Reading an antibody interface on ribosomal protein bL28

The surface this antibody Fv covers is made of short strands, the loops beside them and the edges of neighbouring helices. Strands offer backbone groups for hydrogen bonding, and the side chains here mix serines, a tyrosine and several charged residues. The target is bL28, a protein of the bacterial large ribosomal subunit.

Target sequence: MSRECAVTEKKPMSGHNVSHANNKTKRRFDVNLQNVSLYSEKLKRSISLRVTNHGLRTIEHNGGIDAYVLSTPASKLSLIMRDLKKKLKSA

Starting binder: VH: EVQLVESGGGLVKPGGSLKLSCTASGFTFSNSFMSWVRQTPEKRLEWVAFINRLSKYKYYPDTVKGRFTISRDNAENTLYLQMSSLKSEDTAIYYCAREHDGLYDYWGLGTTLTVSS VL: DIQMTQSPSSLSASLGGRVTITCKASQDIDDKLAWYQHKPGKGPRLLIHYASTLQPGIPSRFSGSGSGRDYSFSISNLEPEDVATYYCLQNERGNSFGAGTKLELK

The two are predicted to dock like this:
């Protein structure tokens, strides 16, 4: 659906620089996204997300997907992560 | 193209032990969460074990906790279920299933365990 | 734990007919409900997820609906290959299966 990282919501950059620089920046950003499955202990199920390697390390550093989502303000979460936060609060 | 093939079922006396195997093909086994689900003689479906990709997290319902152990060998694309202290209520067809987004999207054909005197 | 109450336990219907099976959850499951078909000697087959979304390759004569705690599954234009046991599954918190509905042809 979205090519944005579920953790950071960064979009591919565009700019007015030479087209080669813009293309390289977009290709680097897109290559950094990966599909991962993360387990929610509170919901007792897996959740599929598109994240950067940085985003995945951020989730792991916070102690997993549940802890990350619960400790992060909704305004900084992707739509998928906001939905997850709502469900985790009602668990 | 996704295939899951269970084996190792049989007839066991109460208190006995048995190990089931499930060989996977047609997908990247090491990137998948896996479960065992059983169908009782009354035709009920019950989840019995879950394992994450790297075996860091394993979960069981209270009915089998302490008696069943799920494991996997990602190099051999194989899922296992070690069962001990078997009871008559463990009699069932055991299915290996791939879990995705909280659903079992692919299942094997099942292997039958009968626990009887 | 979320309990799923599936009814009826068995059905008998004619070829070309229509049947409806229901599942009621003990609490709101936010459309996280799936329907499975199970035939002897085979593994269960996922037909519908998220209450109403058909899996690829599943005929449109299978349908699902519902919300909150109350969900329905229907098969129209019944065919001989539809003889099976059907199960609902909630996947909002862990998972729980309904008790199943055995479908037979008259």
């Amino acid at each position: 659906m979205s090519r944005e990282c579920a953790v950071t919501e960064k979009k591919p950059m565009s700019g007015h620089n030479v087209s080669h620089a813009n293309n390289k920046t977009k290709r680097r950003f897109d290559v950094n996204l990966q599909n991962v499955s993360l387990y929610s202990e509170k919901l007792k199920r897996s959740i599929s997300l598109r994240v950067t390697n940085h985003g995945l390390r951020t989730i792991e550093h916070n102690g997993g997907i549940d802890a990350y989502v619960l400790s992060t303000p909704a305004s900084k979460l992707s739509l998928i992560m906001r939905d997850l936060k709502k469900k985790l609060k009602s668990a | 193209e996704v295939q899951l093939v269970e084996s190792g079922g049989g007839l066991v006396k109460p208190g006995g032990s048995l190990k089931l195997s499930c060989t996977a093909s047609g997908f990247t086994f090491s990137n998948s969460f896996m479960s065992w689900v059983r169908q009782t003689p009354e035709k009920r479906l019950e989840w019995v074990a879950f394992i994450n990709r790297l075996s860091k997290y394993k979960y069981y319902p209270d009915t089998v906790k302490g008696r069943f152990t799920i494991s996997r060998d990602n190099a051999e694309n194989t899922l296992y279920l070690q069962m001990s202290s078997l009871k008559s209520e463990d009699t069932a067809i055991y299915y290996c299933a791939r879990e995705h987004d909280g659903l079992y999207d692919y299942w094997g054909l099942g292997t039958t365990l009968t626990v009887s005197s | 734990d979320i309990q799923m109450t599936q009814s009826p336990s068995s059905l008998s219907a004619s070829l070309g007919g229509r049947v409806t099976i229901t599942c009621k959850a003990s609490q709101d499951i936010d459309d996280k409900l799936a329907w499975y078909q199970h035939k002897p000697g085979k593994g269960p087959r996922l037909l519908i997820h998220y209450a109403s979304t058909l899996q690829p390759g599943i005929p449109s004569r299978f349908s699902g609906s519902g919300s909150g705690r109350d969900y329905s599954f229907s098969i129209s234009n019944l065919e001989p290959e539809d003889v099976a046991t059907y199960y609902c599954l909630q996947n909002e918190r862990g998972n729980s299966f309904g008790a199943g509905t055995k479908l037979e042809l008259k």

Every structure here, and every gain, loss or tie, is a computed estimate and not a measurement. Numbering is sequential along each chain. Residues labelled heavy-chain or light-chain belong to the binder, and all others to the target. Each mutant is built on the best design so far and compared with it, beginning with the starting binder, which has no reliable modelled pose.

With light-chain E92I and G94S together, the binder is predicted to bind worse. The pair removes a negative charge and a flexible glycine from CDR-L3. Neither version can be placed reliably on the target, so contacts cannot explain the result. Both substitutions are dropped.

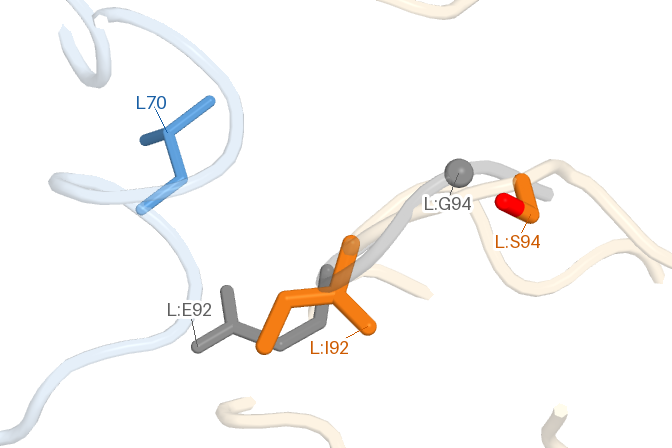
Light-chain E92I and G94S near Leu70, with the old binder overlaid on the new pose; old side chains are gray, new ones orange and target residues blue. Throughout, dashed lines are the polar contacts of just the one model drawn; the text follows the consensus of the predictions, so the two can differ.

Heavy-chain N52S and Y59V, both in CDR-H2, make the modelled interaction stronger. A credible pose now appears, in which heavy-chain Val59 rests against Tyr39 while heavy-chain Ser52 has no lasting contact. A compact hydrophobic group suits the face of an aromatic ring, but the substitutions arrive together and neither can take the credit alone. This becomes the best design so far.

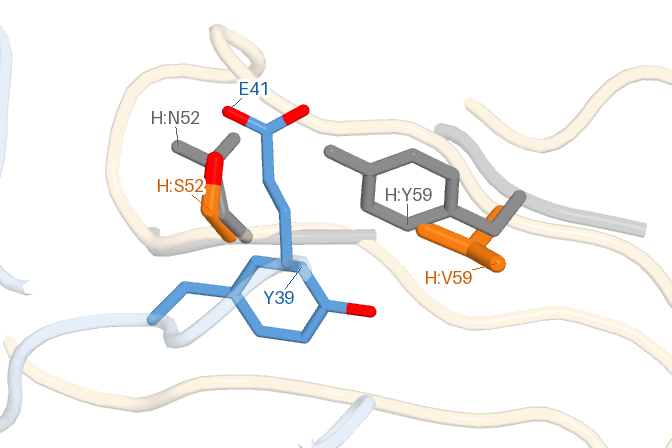
Heavy-chain Y59V and N52S, shown with Tyr39 and Glu41.

The heavy-chain E99L mutant is predicted to bind far worse. The glutamate, in CDR-H3, hydrogen bonds to Ser46, whereas with leucine the pose becomes uncertain. Leucine cannot accept a hydrogen bond, so it probably leaves the serine hydroxyl without a partner. Glutamate stays.

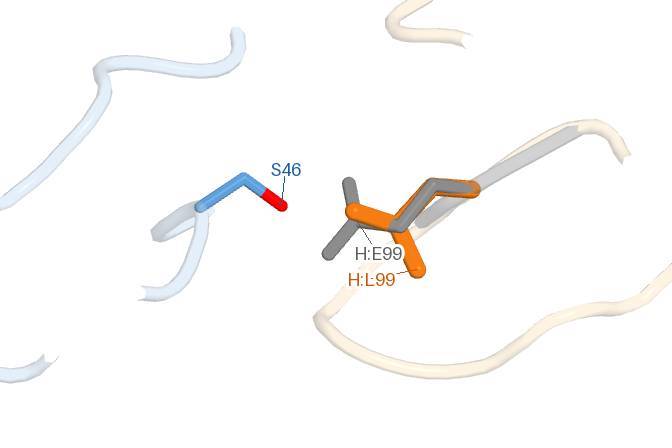
Heavy-chain E99L beside Ser46, with the mutant overlaid on the earlier pose.

Light-chain R93W makes the modelled interaction much weaker. The arginine, in CDR-L3, lies against Ala91 at the end of the target chain, and the tryptophan mutant has no dependable pose. A large, rigid ring may not fit where a flexible chain does. The substitution is discarded.

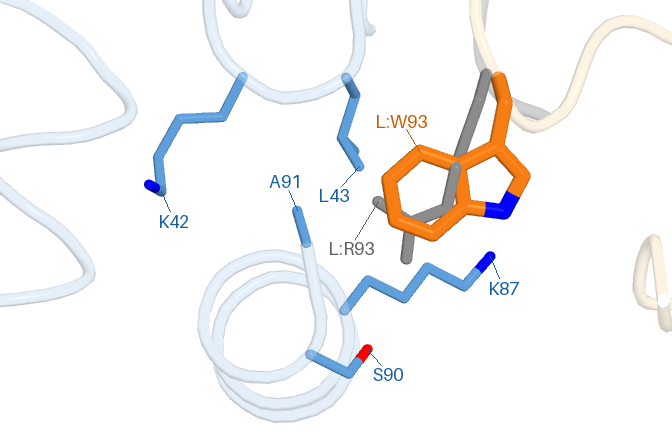
Light-chain R93W overlaid on the earlier pose, with Lys42, Leu43, Lys87, Ser90 and Ala91.

Heavy-chain D101H is predicted to bind worse. This CDR-H3 aspartate hydrogen bonds to both the backbone and side chain of Ser48, and its own backbone bonds to Ser46. Histidine keeps only the bond to the Ser48 side chain. Heavy-chain His100 also loses its bond to Ser48, and light-chain Asn91 its bond to Arg45, though light-chain Arg93 gains contact with Leu43. The small carboxylate seems better shaped for this strand, and it is retained.

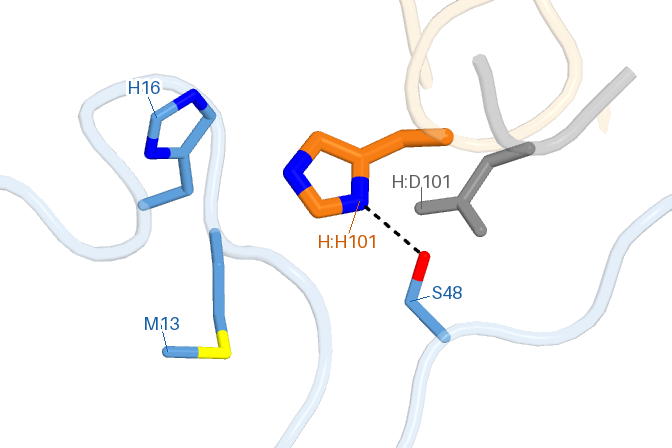
Heavy-chain D101H with Met13, His16 and Ser48, the old binder overlaid on the new pose.

With heavy-chain G102F, the modelled interaction gets far weaker. The glycine only grazes Arg45 and Ser46, yet phenylalanine leaves no trustworthy pose. A residue with little contact can still matter: glycine may let CDR-H3 approach the strand closely, or adopt a shape that other residues resist. It stays.

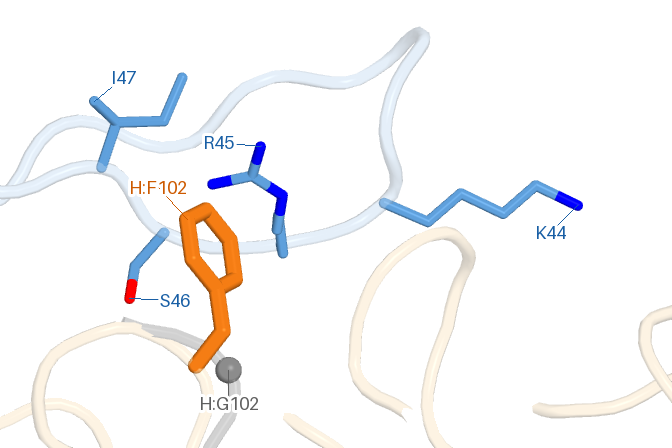
Heavy-chain G102F overlaid on the earlier pose, with Lys44, Arg45, Ser46 and Ile47.

The mutant combining heavy-chain F33N and light-chain K32R is predicted to bind better. In CDR-H1, the phenylalanine lies against Ser37, Leu38 and Ser46, and asparagine replaces that packing with hydrogen bonds to both serines, a natural match for hydroxyl groups. In CDR-L1, the lysine sits near the like charges of Arg45 and Lys87. Arginine remains near Arg45 but also packs against it, as flat guanidinium groups can. Elsewhere, heavy-chain Asp101 settles against Ser48 and heavy-chain Arg53 loses a bond to the Ser37 backbone. Either substitution could be responsible for the gain, and both are carried forward.

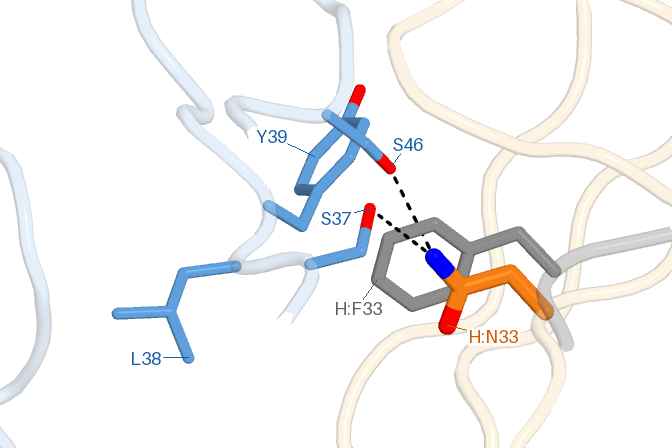
Heavy-chain F33N with Ser37, Leu38, Tyr39 and Ser46.

Heavy-chain F50G weakens the modelled interaction. The CDR-H2 phenylalanine packs against Tyr39, and glycine makes no steady contact. Removing the ring likely leaves a gap beside the tyrosine, so phenylalanine is kept.

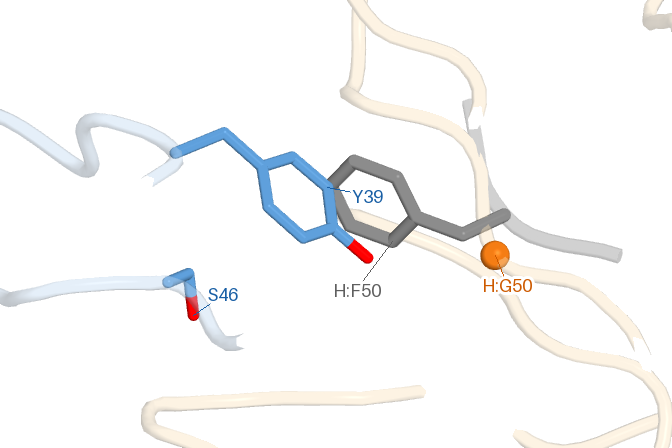
Heavy-chain F50G with Tyr39 and Ser46.

Heavy-chain D101H, now made on the updated design, is predicted to bind worse. Here aspartate packs against Ser48 and bonds to its backbone, while histidine merely brushes it. The same result in both backgrounds supports the inference that aspartate fits this spot, and it remains.

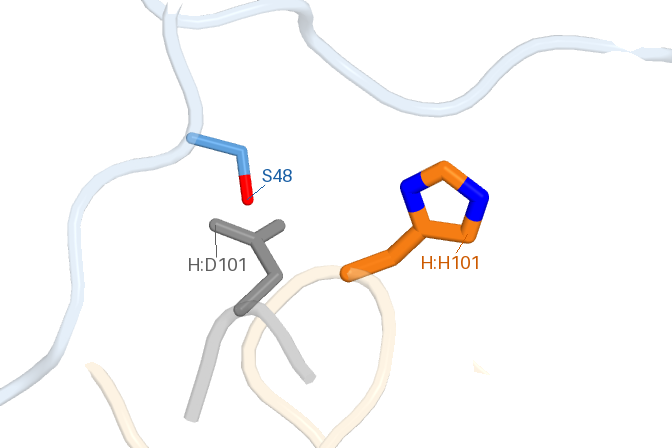
Heavy-chain D101H beside Ser48, with the old binder overlaid on the new pose.

Light-chain N91H leaves the modelled interaction about the same. Both residues bond to Arg45 through their own backbone, which may be why the swap in CDR-L3 matters little. Heavy-chain Asp101 loses its packing against Ser48 with no evident cost. The substitution is not adopted.

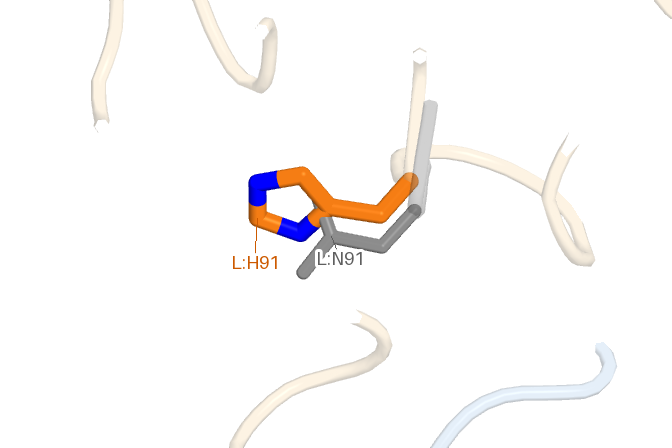
Light-chain N91H, with no target residue near enough to be drawn.

The heavy-chain F50Y mutant is predicted to bind about as well as the best design so far. Tyrosine lies against Tyr39 just as phenylalanine does. Taken with the glycine mutant, this suggests that the ring matters and the added hydroxyl does not. Phenylalanine stays.

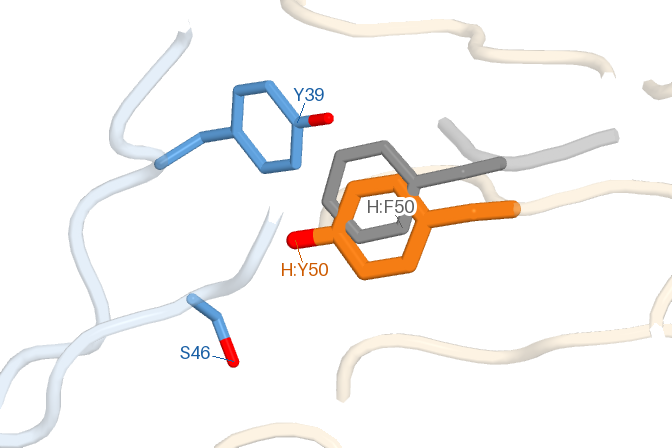
Heavy-chain F50Y with Tyr39 and Ser46.

Light-chain R93H makes little difference to predicted binding. Arginine bonds to Ser90 and touches Ala91, whereas histidine lies against Lys44. Heavy-chain Lys56, Glu99 and His100 gain contacts with Gly63, Ser37 and Asn35, respectively. Meanwhile, light-chain Glu92 loses its salt bridge and packing with Lys87, and light-chain Gly94 its backbone bond with Leu43. These changes appear to cancel, and arginine is kept. Evidently this position can take a smaller ring than tryptophan's.

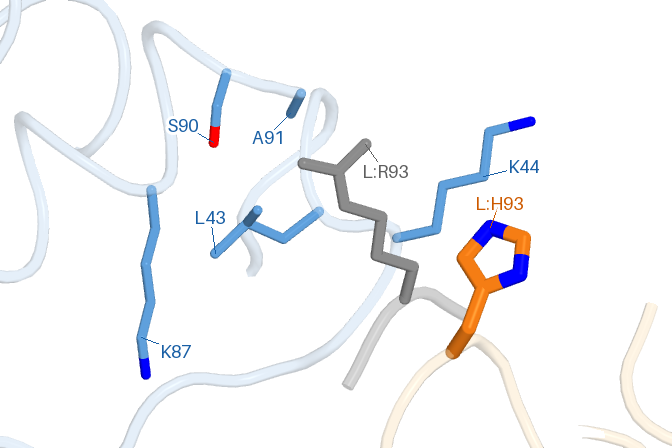
Light-chain R93H with Leu43, Lys44, Lys87, Ser90 and Ala91.

Heavy-chain G102R with light-chain G94M is predicted to bind far worse. Beforehand, the heavy-chain glycine skims Arg45 and Ser46, and the light-chain glycine makes backbone-to-backbone bonds with Leu43 and Lys44. Afterwards there is no reliable pose. The earlier phenylalanine result makes bulk at heavy-chain position 102 a plausible cause, but methionine's share is unknown. Neither is kept.

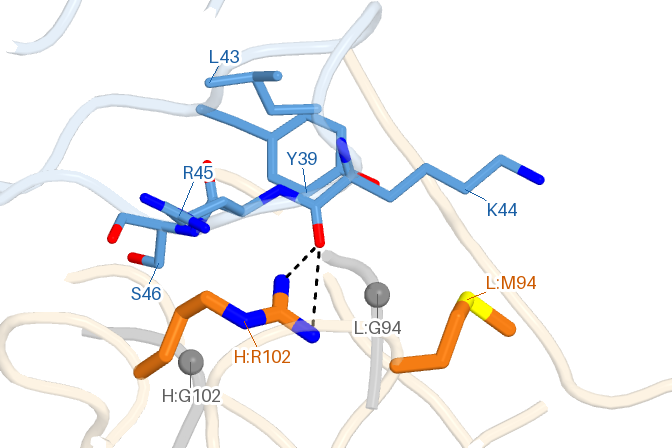
Heavy-chain G102R and light-chain G94M with Tyr39, Leu43, Lys44, Arg45 and Ser46.

When heavy-chain E99Y is paired with light-chain N91D, the modelled interaction gets weaker. The tyrosine packs against Arg45 and Ser46 in place of glutamate's hydrogen bond to Ser46. The aspartate hardly reaches Arg45, losing the backbone bond that asparagine makes. Heavy-chain Asn31 gains bonds to Gln34 and Ser37, and heavy-chain Asn33 packs against Ser37, but heavy-chain Asp101 loses its bond to the Ser48 backbone. Lost hydrogen bonds may outweigh the gains, though the two substitutions cannot be separated. Both are dropped.

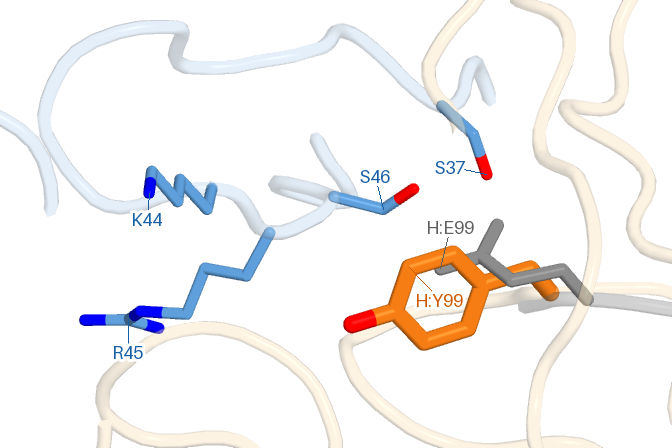
Heavy-chain E99Y with Ser37, Lys44, Arg45 and Ser46.

Light-chain G94Y is predicted to bind better. Of glycine's backbone bonds with Leu43 and Lys44, tyrosine keeps the one with Lys44 and adds packing against that residue. An aromatic ring suits lysine's long hydrocarbon stem, which may explain the gain. Heavy-chain Glu99 also gains a bond to Ser37, and heavy-chain His100 meets Asn35 and Val36, while light-chain Glu92 leaves Lys87 and light-chain Arg93 leaves Ala91. The substitution is kept.

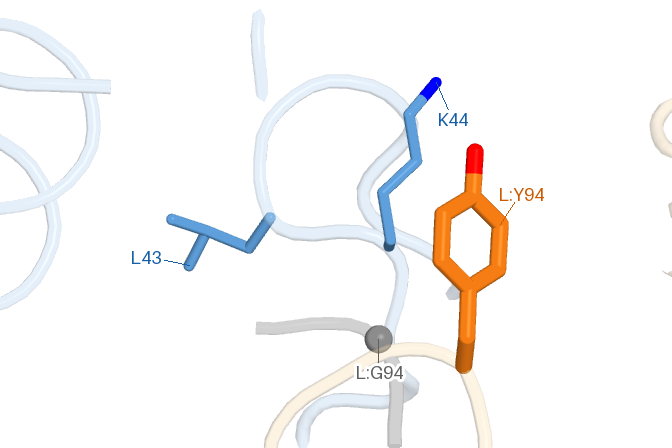
Light-chain G94Y with Leu43 and Lys44.

This mutant is the best design overall, carrying heavy-chain F33N, N52S and Y59V with light-chain K32R and G94Y. It has a confidently modelled interface and is predicted to bind far better than the starting binder.

Final binder: VH: EVQLVESGGGLVKPGGSLKLSCTASGFTFSNSNMSWVRQTPEKRLEWVAFISRLSKYKVYPDTVKGRFTISRDNAENTLYLQMSSLKSEDTAIYYCAREHDGLYDYWGLGTTLTVSS VL: DIQMTQSPSSLSASLGGRVTITCKASQDIDDRLAWYQHKPGKGPRLLIHYASTLQPGIPSRFSGSGSGRDYSFSISNLEPEDVATYYCLQNERYNSFGAGTKLELK

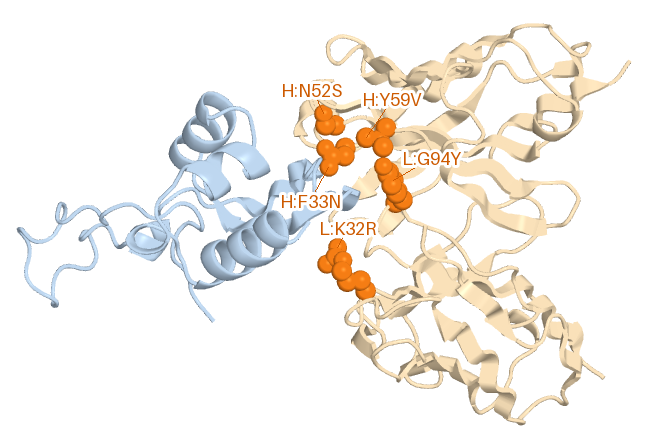
The final complex, with the target pale blue, the binder pale orange and side chains that differ from the start as orange spheres.

The predictions favor polar partners for Ser37, Ser46 and Ser48, supplied by heavy-chain Asn33, Glu99, His100 and Asp101. Around Tyr39 they favor nonpolar packing, with an aromatic ring at heavy-chain position 50 joined by heavy-chain Tyr57 and Val59. At Lys44 they favor a backbone bond and an aromatic side chain from light-chain position 94. Complementary charges complete the modelled interface, pairing light-chain Glu92 with Arg45, light-chain Asp30 with Lys87 and heavy-chain Arg53 with Glu60, although none of these bridges is tested in isolation. The predictions disfavor bulk at heavy-chain position 102, tryptophan at light-chain position 93, removing the ring at heavy-chain position 50, and trading the carboxylates at heavy-chain positions 99 and 101 for hydrophobic or ring-bearing side chains.